# Mutating a minibinder against urease subunit beta

The target was urease subunit beta: MSNNNYIVPGEYRVAEGEIEINAGREKTTIRVSNTGDRPIQVGSHIHFVEVNKELLFDRAEGIGRRLNIPSGTAARFEPGEEMEVELTELGGNREVFGISDLTNGSVDNKELILQRAKELGYKGVE

The starting binder was: GPLDFLLNFLDDPYLDDPEYLKMYIIEFRYVIWELEQEGKPKYRKIIRKLKRMLRKAQRMLRRVQ

A model of the two together, with the target as the first chain:
Amino acid sequence: MSNNNYIVPGEYRVAEGEIEINAGREKTTIRVSNTGDRPIQVGSHIHFVEVNKELLFDRAEGIGRRLNIPSGTAARFEPGEEMEVELTELGGNREVFGISDLTNGSVDNKELILQRAKELGYKGVE
Amino acid sequence: GPLDFLLNFLDDPYLDDPEYLKMYIIEFRYVIWELEQEGKPKYRKIIRKLKRMLRKAQRMLRRVQ
């Protein structure tokens, strides 16, 4: 299967042709810890629930959300580092395919996404 | 500039990790799409450069999988 790693483009306030990071979307702040022994980088468009399994956070909060940082940039978590990050809701038709294969469909399938994450050892489920 | 993260992708020491390559591929695709939607001639060269880098990242991913 082809790896389709991003949200369907074109959603949000398209009539003006400009992306407003803060406009009309719910924001949430979560605390994230890198429990692994390598740096982990997370790009701005990654469906946050699917990030590296060694990142410890309330993983349910990552469903349907991405980092609220400029497009094409990333956050970097050094080994053992804990920091707060702000998440914003995904736009588009809110379907995600690929990445870590936890979603492969609508982000509304929260119970299924979390069950897959738990089965595969992603930290922060429950 | 705002594209430096992507333009410096080959300097990343962790490109043997498929997760890093997948992350870059997602960001490349999204940024390319965004620039194409703006439709400005001044982006033509950077779009071509980003597309070449995307193809390189995709080839690298196939080799490590």

All structures and outcomes described here were predicted by computation, not measured.

1. The first variant was F5W+I26F+E27Y. The binder's Phe5 had rested on the target's Gln41, Thr73 and Ala74, its Ile26 on Tyr6, Ile46 and Ile99, and its Glu27 had hydrogen-bonded to Ser44, His45 and Gly72. Predicted binding fell far below that of the starting design. No reliable complex emerged, perhaps because tyrosine could not reproduce the glutamate's bonds, though all three side chains had grown.

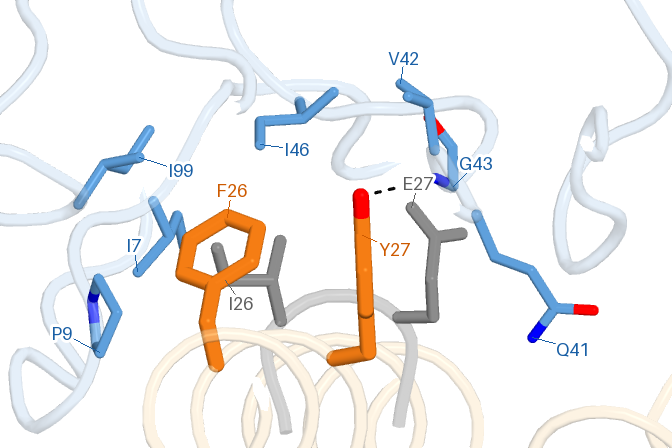
E27Y and I26F near the target's Gly43, Ile46 and Ile99, with old side chains gray, new ones orange and target residues blue. In every panel, a dashed line is a polar contact in that particular model; only those that persist from model to model count as bonds in the text.

2. D17F+E27A replaced the binder's Asp17, salt-bridged to the target's Arg38, and again Glu27. Put simply, the binder was expected to stick much less tightly. It could not be placed with confidence, plausibly because neither new side chain could form hydrogen bonds.

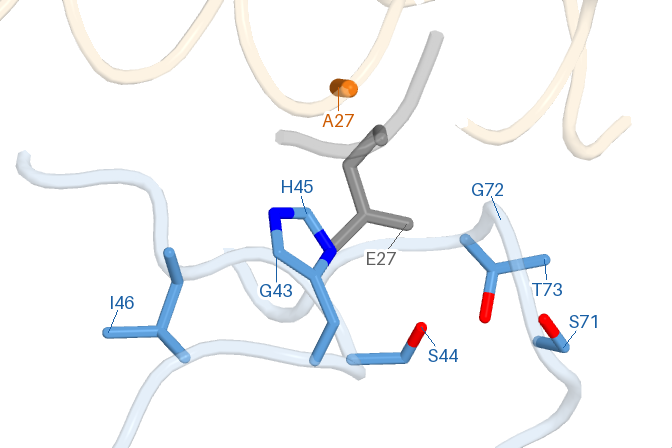
E27A beside the target's Ser44, His45 and Gly72.

3. In F5L+L6I+Y20W, Phe5 changed along with Leu6, which lay against the target's Gly72, and Tyr20, which touched Gln41 and bonded to the Pro39 backbone. The mutations weakened predicted binding. Trp20 kept that bond in a shifted complex, but Leu5 only grazed the target and Ile6 lost contact, suggesting that the first helix had lost its footing.

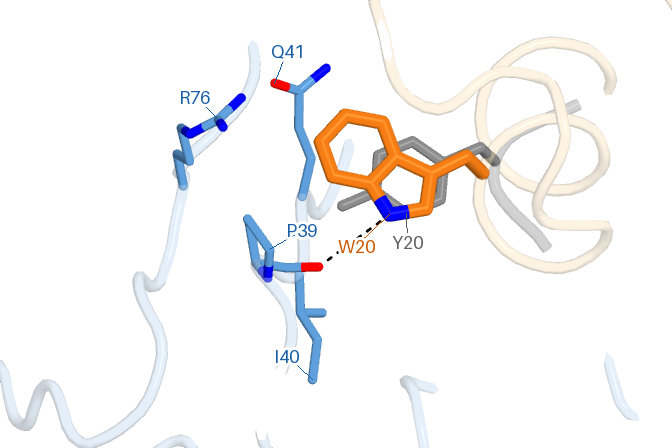
Y20W near the target's Pro39, Ile40 and Gln41.

4. M23S+E27T+Y30E altered the second helix, where Met23 met the target's Gly43, Glu27 the Ser44 loop and Tyr30 His45. This variant greatly underperformed the starting design in the prediction. The binder moved, and although Glu30 still reached His45, Ser23 and Thr27 were probably too short to do more than brush the surface.

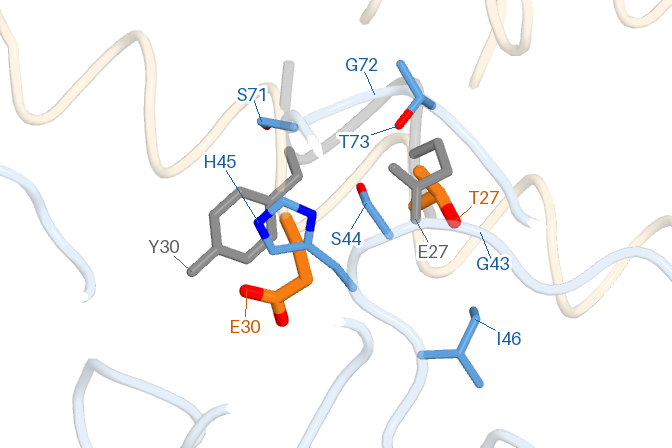
E27T and Y30E near the target's Ser44, His45 and Gly72.

5. Y20Q+K22W replaced Tyr20, with its bond to the target's Pro39, and Lys22, which had no lasting partner. The pair was classed as enhancing predicted affinity and became the current lead. The binder repositioned, with Gln20 skimming the target's Gln41 and Trp22 lying against Gly98 and Ile99. Either the new nonpolar contact or the room freed at position 20 may have helped.

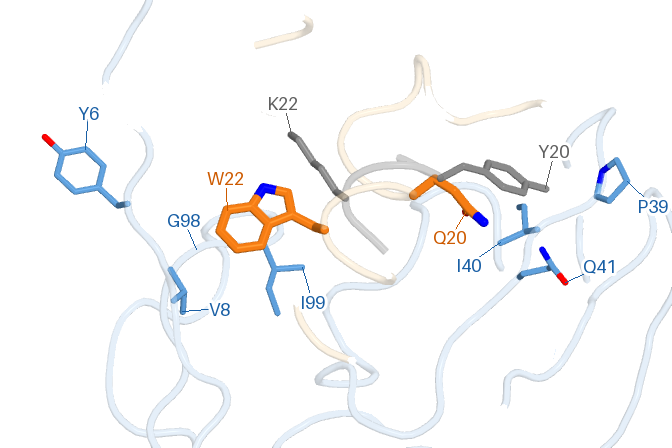
Y20Q and K22W with the target's Gln41, Gly98 and Ile99.

6. Next came E19Y+I26F+M53N. Glu19 had grazed the target's Asn52, Lys53, Ser100 and Tyr122, Ile26 now touched His45 and Ile99, and Met53 had no partner. The target was predicted to be bound better than by the current lead, and all three mutations were kept. Tyr19 settled on the target's Ile99 and Ser100, Phe26 added Ile46, and Asn53 stayed clear. As the binder adjusted, its Pro13 backbone bonded to the target's Arg38. Fuller coverage of the isoleucine patch was a plausible cause, and Phe26 alone now seemed unlikely to explain the first variant.

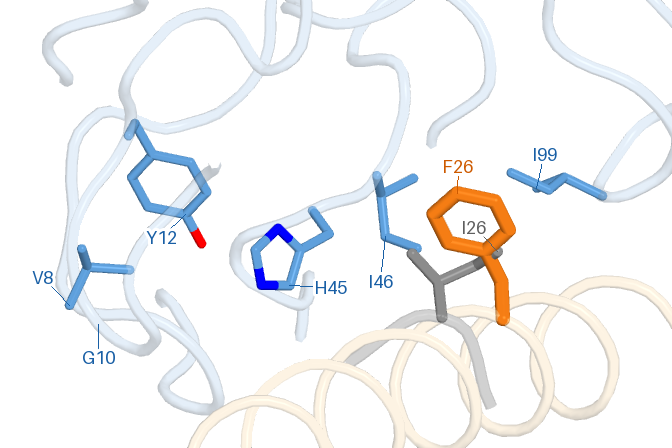
I26F beside the target's His45, Ile46 and Ile99.

7. P2F+Q20Y+W22K changed Pro2, at the fringe of the target's Gly72 and Thr73, Gln20, now bonded to the Gln41 backbone, and Trp22, on Ile99. The prediction placed it far below the current lead. Phe2 found no partner, Tyr20 bonded to the target's Pro39 instead, and Lys22 hardly reached Ile99. The binder's Pro13 also lost its contacts, so the tyrosine may have displaced that loop.

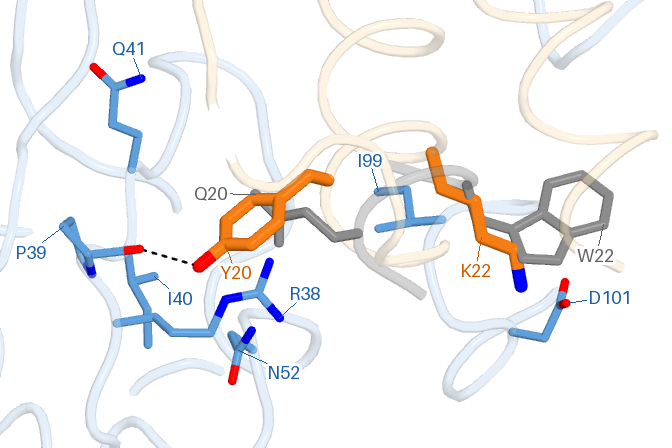
Q20Y and W22K near the target's Pro39, Gln41 and Ile99.

8. D12E+M23K+F26S replaced Asp12, bonded to the target's Gln41, Met23, against Ile46, and Phe26, across His45, Ile46 and Ile99. The modelled binder stuck far less tightly. No dependable complex formed, probably because a charged lysine and a small serine were poor cover for the isoleucines.

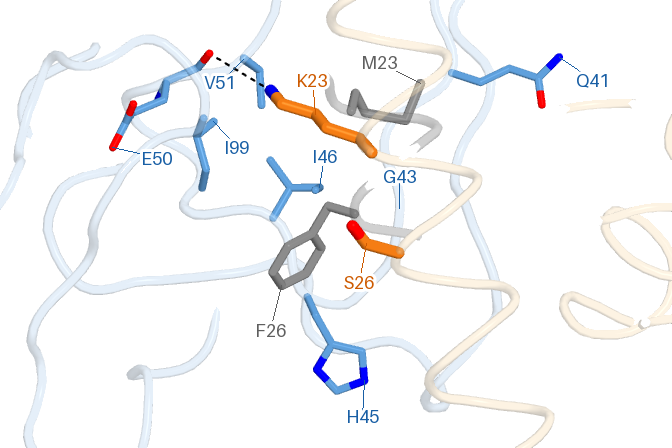
M23K and F26S near the target's His45, Ile46 and Ile99.

9. In F5Y+Y14N, the outgoing Phe5 had touched the target's Gln41, Gly43 and Ala74, and Tyr14 its Arg38 and Ile40. The mutations left predicted binding about unchanged and were not kept. Tyr5 and Asn14 bonded to the target backbone at Gly43 and Pro39, respectively, but the binder's Asp12 and Tyr24 let go of Gln41. Gains and losses may have cancelled.

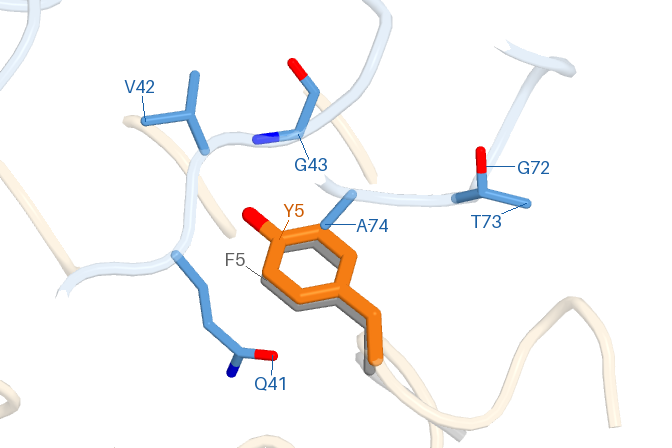
F5Y beside the target's Gln41, Gly43 and Ala74.

10. Y19R+W22K exchanged Tyr19, on the target's Ile99 and Ser100, and Trp22, also on Ile99. This variant was predicted to outbind the current lead and replaced it. Arg19 touched the target's Ser100, though near the like-charged Lys53. Lys22 lay along Ile99 and formed a salt bridge with Asp101, a likely benefit of a greasy stem with a charged tip. That bridge had been absent in the starting design and the seventh variant, so it apparently depended on how the binder sat.

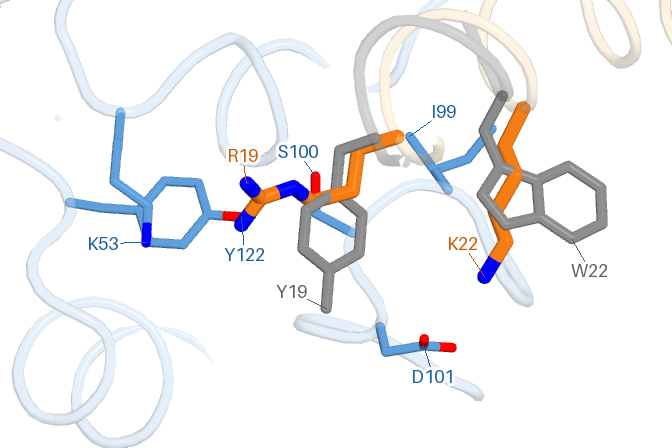
Y19R and W22K with the target's Lys53, Ile99, Ser100 and Asp101.

11. R19A+Y24F+Y43F removed Arg19, beside the target's Ser100 and Lys53, the Tyr24 hydroxyl, bonded to Gln41, and the hydroxyl of the noncontacting Tyr43. The computed result was affinity-neutral, and the lead stayed. None of the new residues engaged the target, suggesting that the Tyr24 bond was dispensable and that Lys22 mattered more than Arg19.

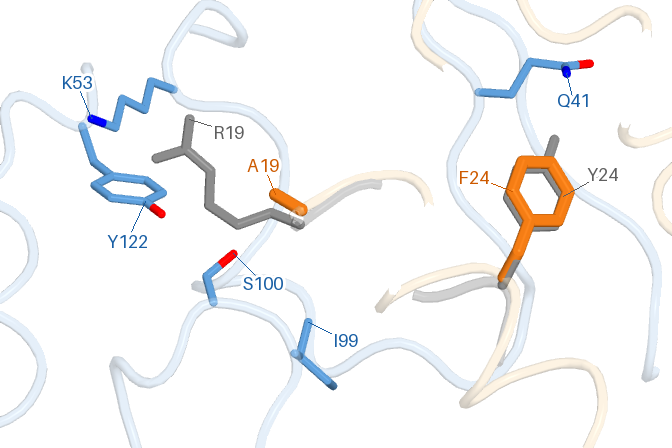
R19A and Y24F near the target's Gln41, Lys53 and Ser100.

12. F5Y+F26Y added hydroxyls to Phe5, by the target's Gly43, and Phe26, on the isoleucine patch. The target was expected to be bound about as well as by the current lead, which was retained. Both rings kept their partners, and Tyr5 again bonded to the target's Gly43 backbone. That bond may only have repaid the cost of shedding water.

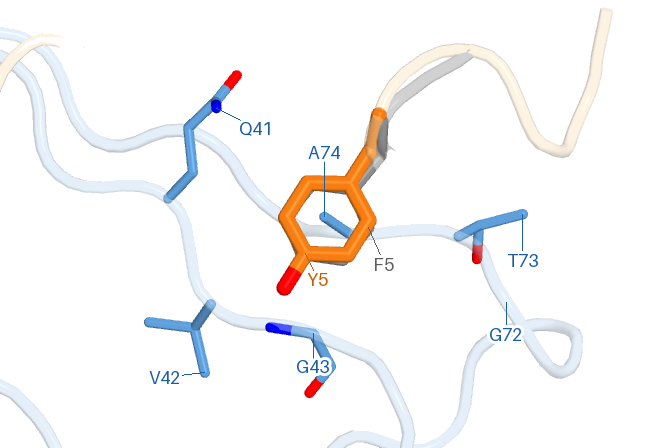
F5Y with the target's Gln41, Gly43 and Ala74.

13. G1Y+P2K altered the binder's N-terminus, where Gly1 was free and Pro2 skimmed the target's Gly72 and Thr73. The prediction put it level with the current lead, so it was set aside. Tyr1 brushed the target's Ser71 and Lys2 remained as peripheral as the proline, probably too loose to matter.

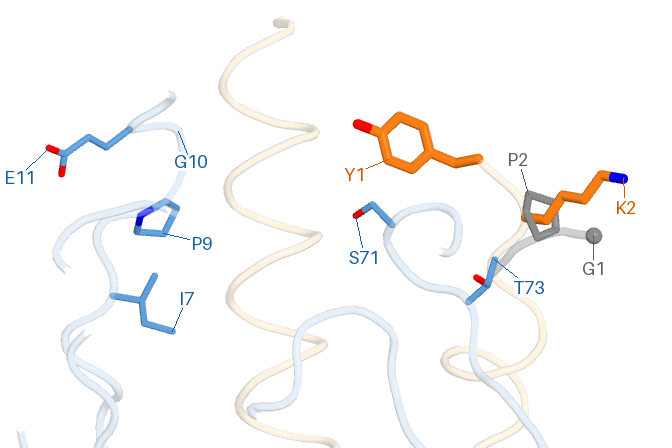
G1Y and P2K near the target's Ser71 and Thr73.

14. Y30H+K42M replaced Tyr30, against the target's His45, and Lys42, faintly touching Glu16. The binder was predicted to stick much as before, and neither mutation was adopted. Met42 made no contact, while His30 still met the target's His45, where a smaller ring apparently sufficed.

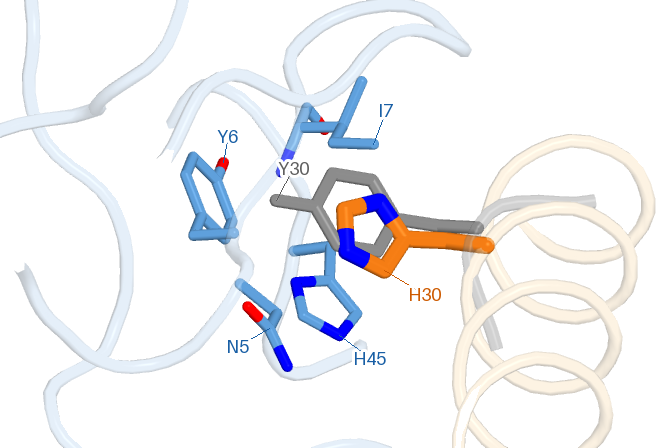
Y30H beside the target's His45.

15. P13V+E38Q changed Pro13, which touched the target's Pro39 and bonded through its backbone to Arg38, and Glu38, just within reach of Arg13. This weakened predicted binding. Val13 kept the proline's contacts, but Gln38 was unengaged and the binder's Asp12 lost its bond to the target's Gln41. A looser loop or the missing charge could have been responsible.

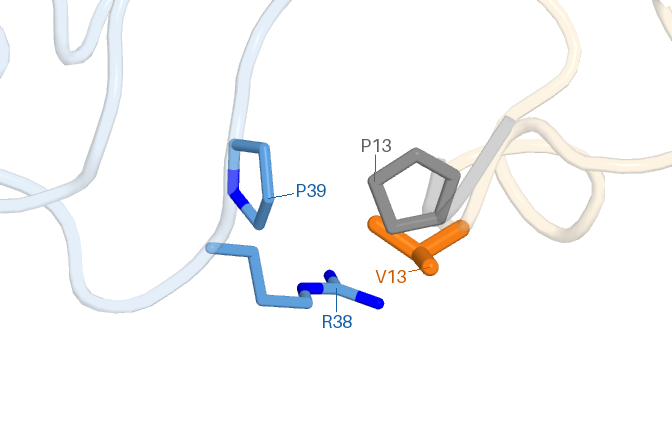
P13V next to the target's Arg38 and Pro39.

16. P2I+Y14E replaced the peripheral Pro2 and Tyr14, which spanned the target's Arg38, Pro39 and Ile40. In the prediction, it badly underperformed the current lead. The binder shifted, Ile2 touched the target's Thr73, and Glu14 formed a salt bridge with Arg38 but left Pro39 and Ile40. The bridge may have been a poor trade for the ring, particularly in an already acidic loop.

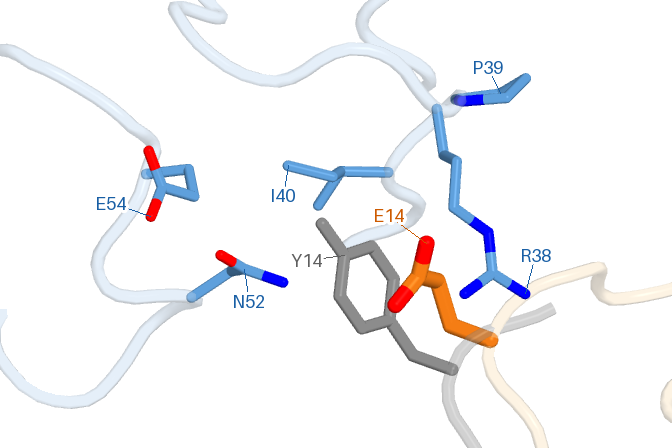
Y14E near the target's Arg38, Pro39 and Ile40.

17. L6V+K22Y+Y30W changed Leu6, now only grazing the target's Gly72, Lys22, paired with Asp101, and Tyr30, on His45. The combination sharply reduced computed affinity. Val6, Tyr22 and Trp30 still met the target's Gly72, Ile99 and His45, respectively, but the salt bridge was gone. That probably contributed, although the contacts did not explain so large a drop.

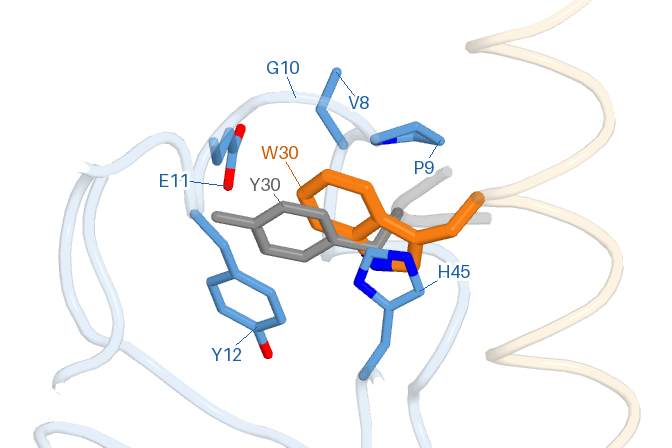
Y30W near the target's Pro9, Gly10 and His45.

18. P2F+Q20Y+V31S replaced Pro2, Gln20 with its bond to the target's Gln41, and Val31, which brushed His45, Ser71 and Gly72. The target was predicted to be bound far worse than by the current lead. No credible complex was found. P2F and Q20Y had also appeared together in the seventh variant, casting suspicion on the pair without separating them.

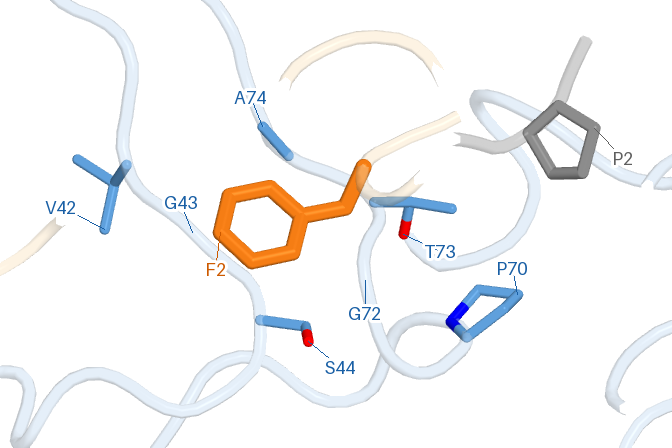
P2F, laid onto the earlier design's pose, near the target's Gly72, Thr73 and Ala74.

19. Y14D+F26M+E27Q altered Tyr14, by the target's Arg38, Phe26, on the isoleucine patch, and Glu27, bonded to Ser44 and His45. Predicted binding ranked far below the current lead, with no trustworthy placement. Glutamine has glutamate's length but makes one accepting oxygen a donor, which may suit this loop poorly, though two aromatic rings were lost as well.

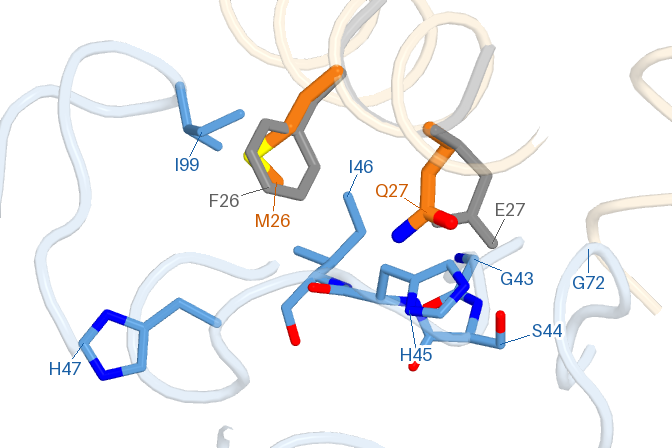
E27Q and F26M, laid onto the earlier design's pose, near the target's Ser44, His45 and Ile99.

The best design was the tenth variant, predicted to bind far better than the start. It carried E19R+Y20Q+I26F+M53N, with position 22 back to lysine.

Its sequence was: GPLDFLLNFLDDPYLDDPRQLKMYIFEFRYVIWELEQEGKPKYRKIIRKLKRNLRKAQRMLRRVQ

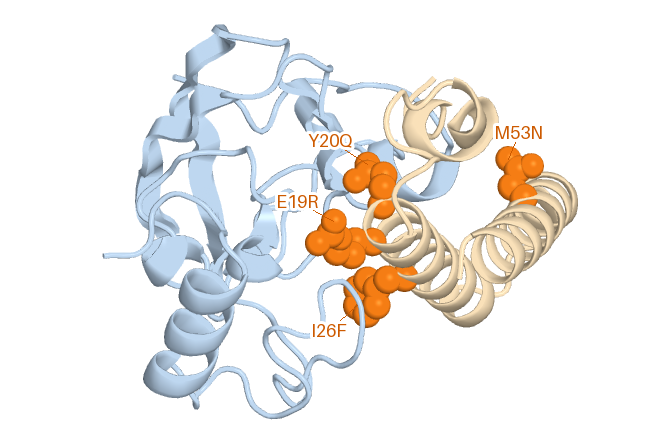
The final complex, with the target pale blue, the binder pale orange and side chains differing from the start as orange spheres.

So what did this target want? The predictions favored a binder whose Glu27 hydrogen-bonded to the target's Ser44 and His45. Every variant replacing it fared far worse, though always with other mutations present. Beside it, they favored nonpolar cover for the target's Ile46 and Ile99, from Met23 and an aromatic ring at position 26, with Lys22 reaching across to Asp101.

Around the target's Gln41, the predictions favored phenylalanine or tyrosine at binder position 5 and glutamine at 20. The binder's loop held the target's Arg38 and Pro39 through Pro13, Tyr14 and Asp16, while tyrosine or histidine at 30 suited the target's His45. Binder positions 19 and 24 appeared forgiving.

Judging from combined mutations, the changes to avoid were small polar residues at 23 or 26, an acid at 14, bulky rings at 20 and large hydrophobic residues at 2. An extra hydrogen bond or salt bridge did not by itself ensure better predicted binding.